User: The target is tRNA_anti-like, from Desulfovibrionaceae.

Target sequence: MPNIVKAEEFHLVDPMGRLRSKIYISNEGKVIADVYDSTGQLNNRVDLQKKIQSGPTAHQNVAPHKKETLGAWHARIANEVKLTQSKLHVGSYKLYIDFVENNTMASGKYQNEVIEVSGEIVDVSTKGFGDLHVGLKGISNFTAEVICHFTEDQIPVVSNLKPGVKVRIKGKCTEYVNKRVKIWGCQLL

Starting minibinder sequence: MRYRLVARLSGGYILEASGSSKRSLKNRFEQLKEALKDYPYNPFFDSLYQQIKNHKVEVEEER

Structure prediction before any mutation:
């Protein structure tokens, strides 16, 4: 089929001409965003109007982006990580499996804790949209399941990292969402 | 007549849409902003929102 932009469907295109997101209204009238990885595979599909999906602050009447932007929040978390002695060290495989097998117990052990995670890099993202991260191997051979987010001032450090390298990363484990463990405020050790 | 909405974003990214009505495209762009404004934490969509919340888009004739 020809690659034609549909009427009033938004296409987000990267500088290499790759489609990274489509945002459209579904047949049911919902505002849907499809997110693609750099290989063109559908990575995520989201209902942008869904209220029950919660981020790292999932609890009572927490509005998105309360009084703090994501960037400011991340900078605050990074400073906390810098000033906090890690509670434990865990491999990325075990960290992921712990959440998969028993989310409640894993949340009690890891969530909101500053930890050190060691694992093999599966991907590195340094391009656009506040998406500076190092993805560590969980169980998948194709996608990272432990996502270590770095503040933008660390682009030079992250840009030198490559898939296949084993690293040790200090950060705050904040959530398990969409089969991904999220670690924020990260520092390469 | 066909119209094209284009927003040029940081890092060389482009957000684009086309349609038969300037008003409809602009309304859809505002609808997108509102959906992103209220969406929970997600770095990808937060970055998109931060870049378009005050973006002055141009709607032009498609050639």

Expert: All structures and binding effects here are computed estimates that no experiment has tested.

User: The first candidate makes the binder mutations L25I, F29L and L48F. What happens?

Expert: Binder L25 grazes target E8 and F10, F29 rests on target F10, and L48 on target F129. Predicted affinity is lower, so the starting design remains the baseline. The new phenylalanine also reaches target I23, but binder L15 loses target L12, perhaps because the extra bulk disturbs nearby packing.

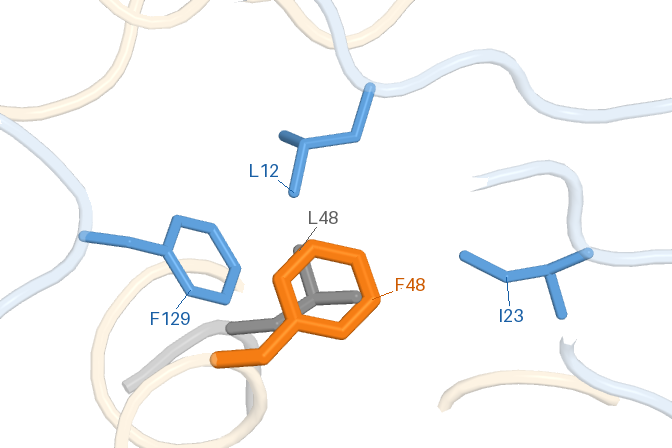
L48F near target L12, I23 and F129, with the old side chain gray, the new one orange and target residues blue. These views use one predicted model apiece and draw its polar contacts as dashes; the description keeps to bonds found in a majority of the models.

User: What about G11N and Y13W?

Expert: Binder G11, in a loop, brushes target P15, while Y13, on the second strand, lies against target L12, D14, P15 and F129. This candidate comes out ahead in the prediction and becomes the baseline. N11 meets target F129, and W13 keeps the tyrosine's partners while adding target V13, R20 and G128. The broader ring probably covers this patch better, though neither mutation is tried alone.

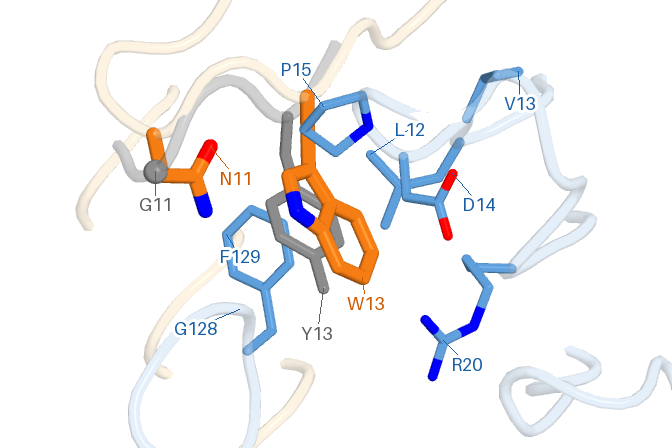
Y13W and G11N with target L12, P15, R20 and F129.

User: How do Y39A, Y41P and S47K fare?

Expert: Between the binder's helices, Y39 covers target V46 and L48, and Y41 touches target L70 and hydrogen-bonds to the target's E68 backbone. Binder S47 sits against target F129. Predicted affinity is lower, and the baseline stays. A39 retains only target L48, and P41 has no lasting contact. Losing both rings likely outweighs the new salt bridge from K47 to target E152.

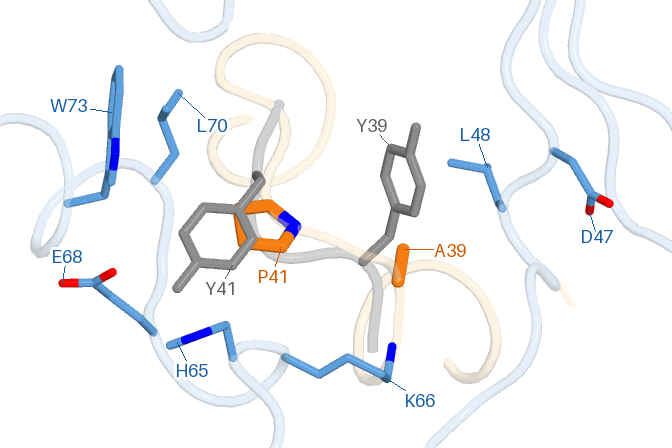
Y41P and Y39A near target L48, E68 and L70.

User: And D38N with Y39P and Y41G?

Expert: Binder D38 has no stable partner, while the tyrosines hold target V46, L48, E68 and L70. The candidate falls behind in the prediction and is dropped. P39 loses contact, G41 only skims target I52, and N38 skims target L48. The binder shifts, with its F44 leaving target S21 and V35, which suggests the tyrosine loop helps position the second helix.

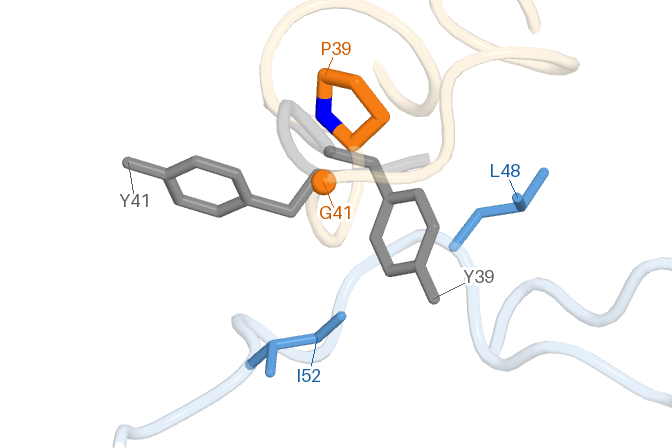
Y41G and Y39P near target L48 and I52, with the old binder overlaid on the new pose.

User: What do R28M, L36Y and F45Y do?

Expert: Binder R28 lies against target F10 and holds target E8 by a salt bridge and a backbone hydrogen bond. Binder L36 touches target L48, and F45 nestles among target A33, V35, V46 and L48. Predicted affinity is far lower, so the baseline stands. The binder moves, M28 loses both polar links, and Y45 keeps only target V35 and V46. Removing the charge and putting a hydroxyl in a greasy site could both contribute.

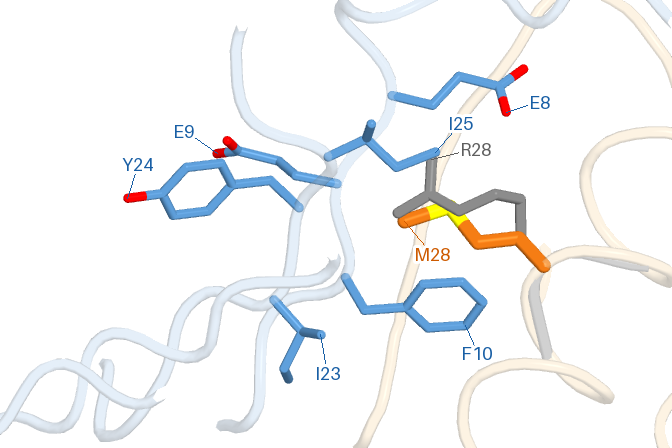
R28M near target E8, F10 and Y24, with the old binder overlaid on the new pose.

User: What about Q31E and S47E?

Expert: Binder Q31 makes no lasting target contact, and S47 meets target F129. Predicted affinity is about the same, leaving the baseline in place. E31 also lacks a partner and E47 still meets target F129, so the added charges seem to find little to do.

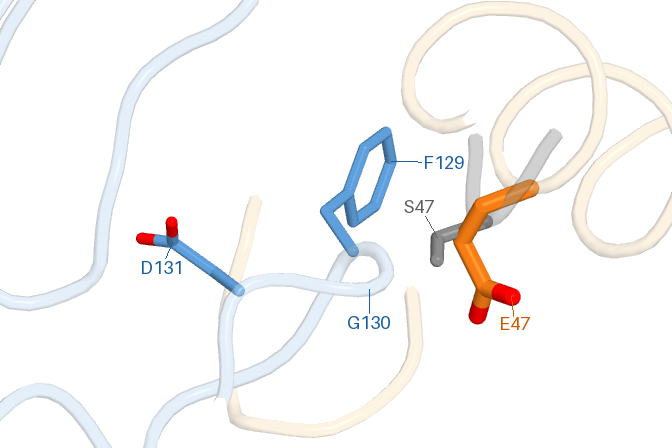
S47E beside target F129, G130 and D131.

User: Suppose S47E comes with S18R and N42D.

Expert: Besides S47's contact with target F129, binder S18 grazes target E8, and N42 grazes target N44 and L70. Predicted affinity is higher, and all three mutations join the baseline. R18 forms a backbone hydrogen bond with target E8, extending the strand pairing, and binder M1 meets target A7. D42 changes little, while E47 adds target G130 but sits near the like-charged target E152. Since S47E makes no difference alongside Q31E, the longer pairing is a plausible explanation.

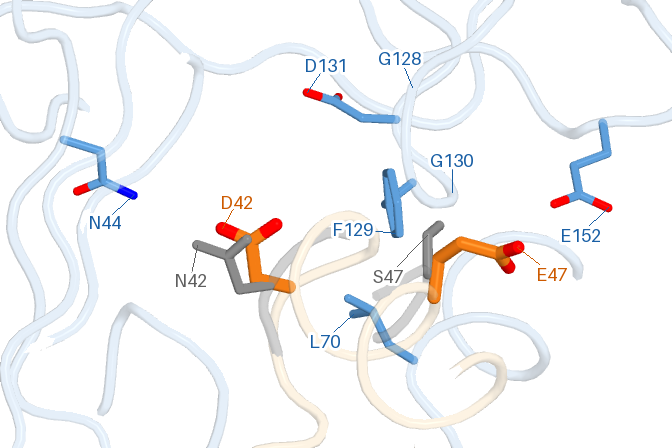
S47E and N42D with target N44, L70, F129, G130 and E152.

User: How about D38N and Q51E?

Expert: Binder D38 has no consistent partner, and Q51, on the second helix, leans on target F129. The candidate is roughly level in the prediction and is not kept. N38 stays unengaged, and E51 preserves the contact, probably because glutamate and glutamine are so similar in shape.

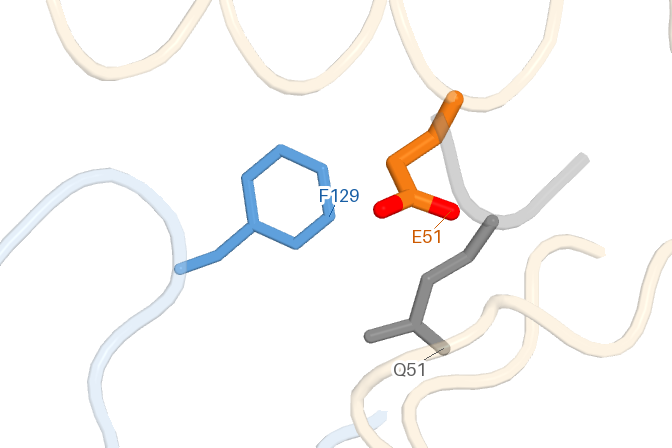
Q51E beside target F129.

User: What happens with N11G, A17S and A35L?

Expert: Binder N11 now only brushes target P15, A17 rests on target F10, and A35, in the first helix, touches target V31 and L48. This one comes out ahead in the prediction and is the new baseline. S17 adds a hydrogen bond to the target's E9 backbone, L35 extends to target Q49, and binder D38 gains a salt bridge with target K51. Fuller packing and the polar links may share the credit. Glycine's return suggests that N11 is dispensable.

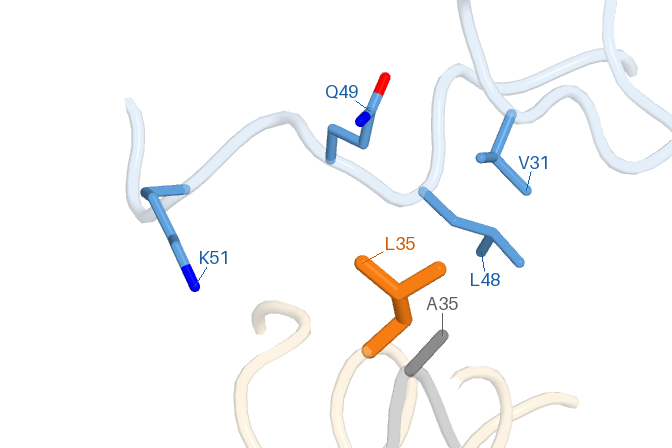
A35L among target V31, L48, Q49 and K51.

User: And F29Y with Q50L?

Expert: Binder F29 sits against target F10, and Q50 lightly touches target T69. Predicted affinity is essentially unchanged, as is the baseline. Y29 keeps the ring contact, apparently with room for its hydroxyl. L50 finds no partner, and binder D38's salt bridge disappears without evident cost.

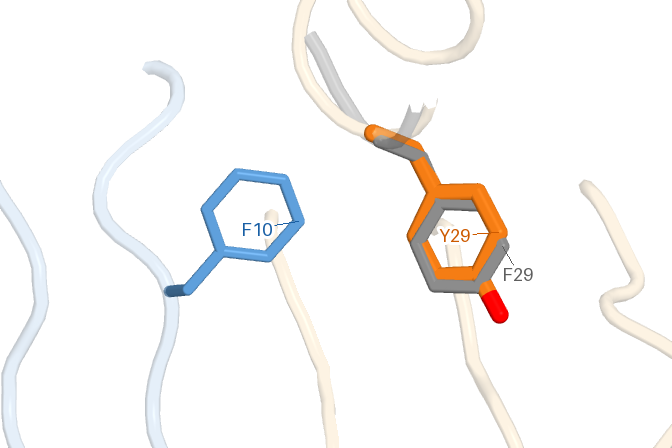
F29Y beside target F10, with the old binder overlaid on the new pose.

User: What do L9A, L32F and L48E do?

Expert: Binder L9 and L48 both press against target F129, while L32 meets target F10 and I23. The candidate lands far behind in the prediction and is discarded. F32 adds target V31, but A9 and E48 lose contact, the binder shifts, and its W13 also leaves target F129. Dismantling the hydrophobic cradle around that ring is the likely cause, though the bulkier F32 may contribute.

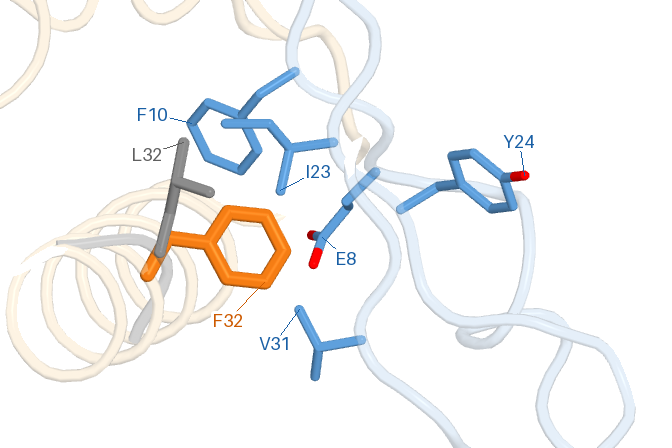
L32F near target F10, I23 and V31, with the old binder overlaid on the new pose.

User: How do S10E, L15F and E47D fare?

Expert: Binder S10 has no regular partner, L15 covers target F10 and L12, and E47 touches target F129 near target E152. Predicted affinity holds about steady, so the baseline is retained. F15 adds target H11 and I23, while E10 and D47 make no lasting contact and binder L35 loses target L48. Gains and losses may cancel.

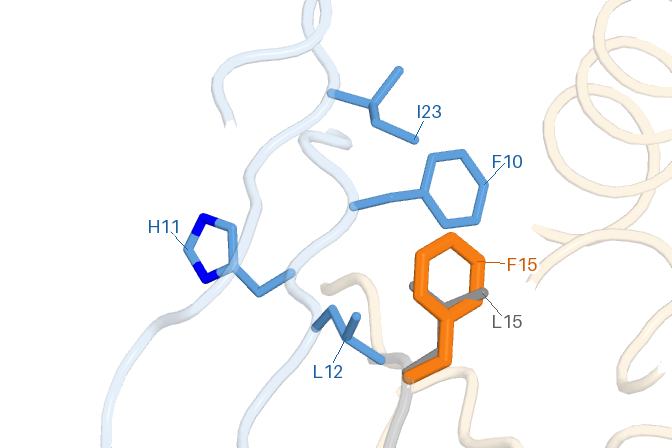
L15F with target F10, H11, L12 and I23, with the old binder overlaid on the new pose.

User: What about Y41S and F44I?

Expert: Binder Y41 rests on target L70, and F44 spans target L12, S21 and V35. Predicted affinity is lower, and neither mutation is kept. S41 loses contact and I44 reaches only target V35. Both smaller side chains probably leave hydrophobic surface uncovered.

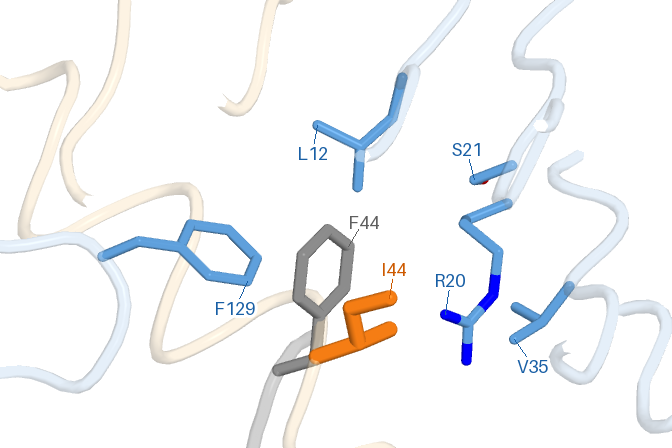
F44I near target L12, S21 and V35.

User: And L15A, L32I and P43E?

Expert: Binder L15 contacts target F10 and L12, L32 contacts target F10 and I23, and P43 lies against target L70 and W184. This candidate comes out behind in the prediction, so the baseline holds. I32 keeps its partners, but A15 loses target L12, and E43 gives up the proline's packing and approaches the negative target E152. Binder S17 and R28 also leave target F10. Thinner packing and charge repulsion are both plausible causes.

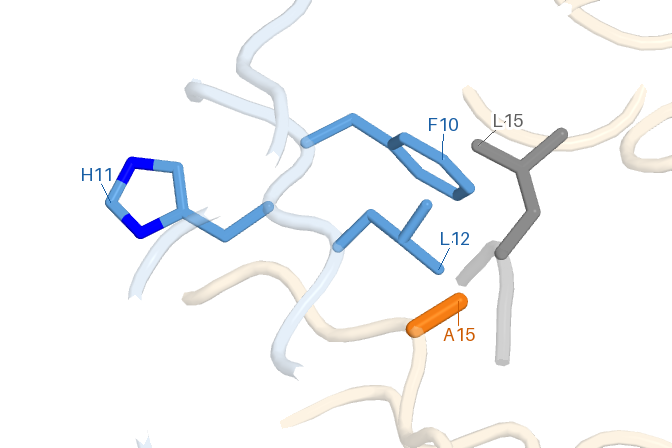
L15A beside target F10, H11 and L12.

User: What happens with G12D and E16L?

Expert: Both lie on the binder's second strand, where G12 skims target V13, D14 and P15, and E16 pairs backbone to backbone with target H11. Predicted affinity is far lower, and the baseline stays. The model cannot place this binder reliably, so no new contacts can explain the result. Aspartate might strain a backbone shape that suits glycine, or repel target D14, but that is conjecture.

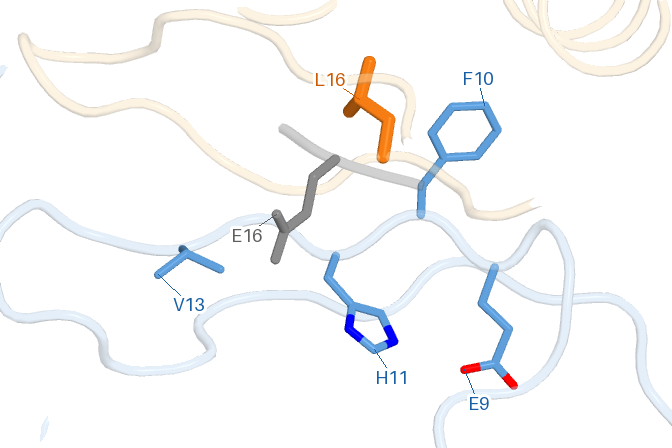
E16L near target E9, F10, H11 and V13, with the variant overlaid on the earlier design's pose.

User: How about D38S and Y41R?

Expert: Binder D38 forms a salt bridge with target K51, and Y41 touches target L70. The prediction is about even, and the baseline carries on. S38 just grazes target K51, and R41 grazes target Q53 and W73. Neither original contact appears essential, so the earlier setbacks involving position 41 may owe much to the accompanying mutations.

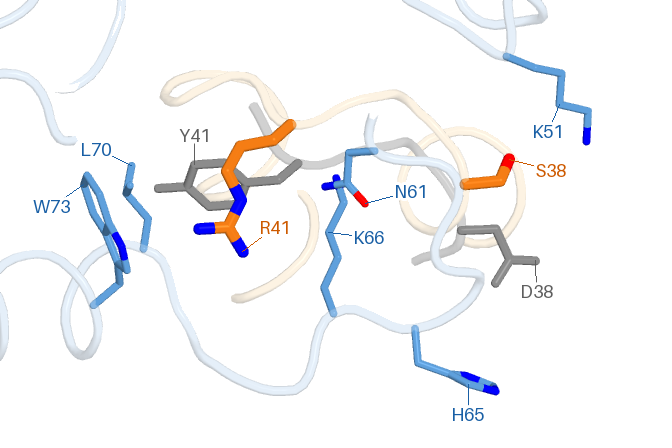
Y41R and D38S near target K51, L70 and W73.

User: What do Y39E, D46E and Q50K do?

Expert: Binder Y39 covers target V46 and L48, D46 hydrogen-bonds to the target's L70 backbone, and Q50 brushes target T69. Predicted affinity is lower, so these are set aside. E39 and E46 make only glancing contacts and K50 has no steady partner, although binder D42 and F44 gain hydrogen bonds. A charge probably suits the tyrosine's hydrophobic patch poorly, and the longer E46 loses the bond to target L70.

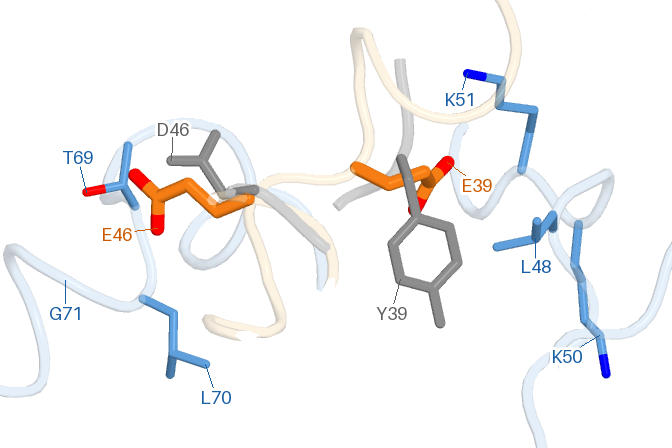
Y39E and D46E near target L48, K50 and L70, with the old binder overlaid on the new pose.

User: And L25H, R28K and E47R?

Expert: Binder L25 touches target E8, R28 forms a salt bridge with that glutamate and lies against target F10 and I25, and E47 meets target F129. The candidate comes out far behind in the prediction and is not adopted. H25 only skims target E8, K28 loses the salt bridge and target I25, and binder R18's backbone bond disappears. R47 trades target F129 for a salt bridge with target E152. Loosening the hold on target E8 likely costs more than that bridge returns.

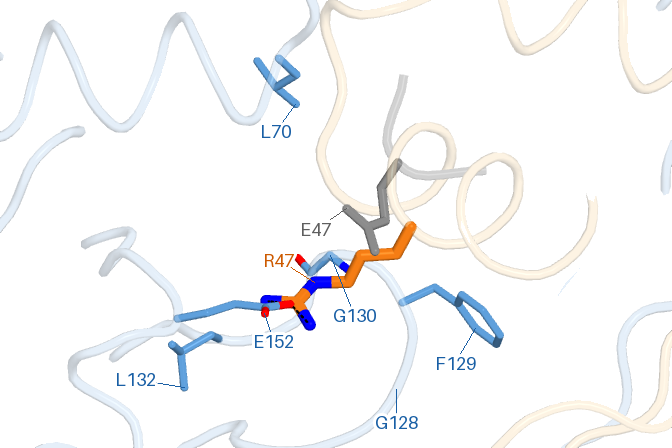
E47R near target F129, G130 and E152.

User: Which design is best overall, and what does this target want?

Expert: The best is the baseline carrying Y13W, A17S, S18R, A35L, N42D and S47E. Its predicted affinity is far higher than the starting design's, and its interface is modeled with confidence.

Final sequence: MRYRLVARLSGGWILESRGSSKRSLKNRFEQLKELLKDYPYDPFFDELYQQIKNHKVEVEEER

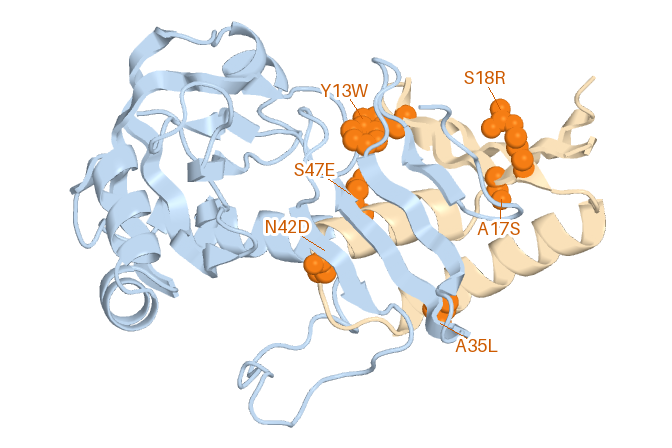
The final complex, with the target pale blue, the binder pale orange and side chains that differ from the start as orange spheres.

Because the mutations come in groups, individual preferences are inferences. The predictions favor a binder strand whose positions 14, 16 and 18 pair through their backbones with target V13, H11 and E8. Beside it, they favor a broad aromatic at 13, leucine or phenylalanine at 15, serine at 17, and arginine at 28 to grip target E8.

They also favor hydrophobic cover: binder L9 and L48 around target F129, F29 and L32 on target F10, and L35, Y39, F44 and F45 across the surface running from target L12 and V35 to target L48. Binder P43 and D46 suit the region around target L70, while positions 10, 31, 38 and 51 appear tolerant.

The predictions argue against shrinking or charging those hydrophobic side chains, replacing binder R28, or combining G12D with E16L. A salt bridge to target E152 does not rescue candidates that give up contacts elsewhere.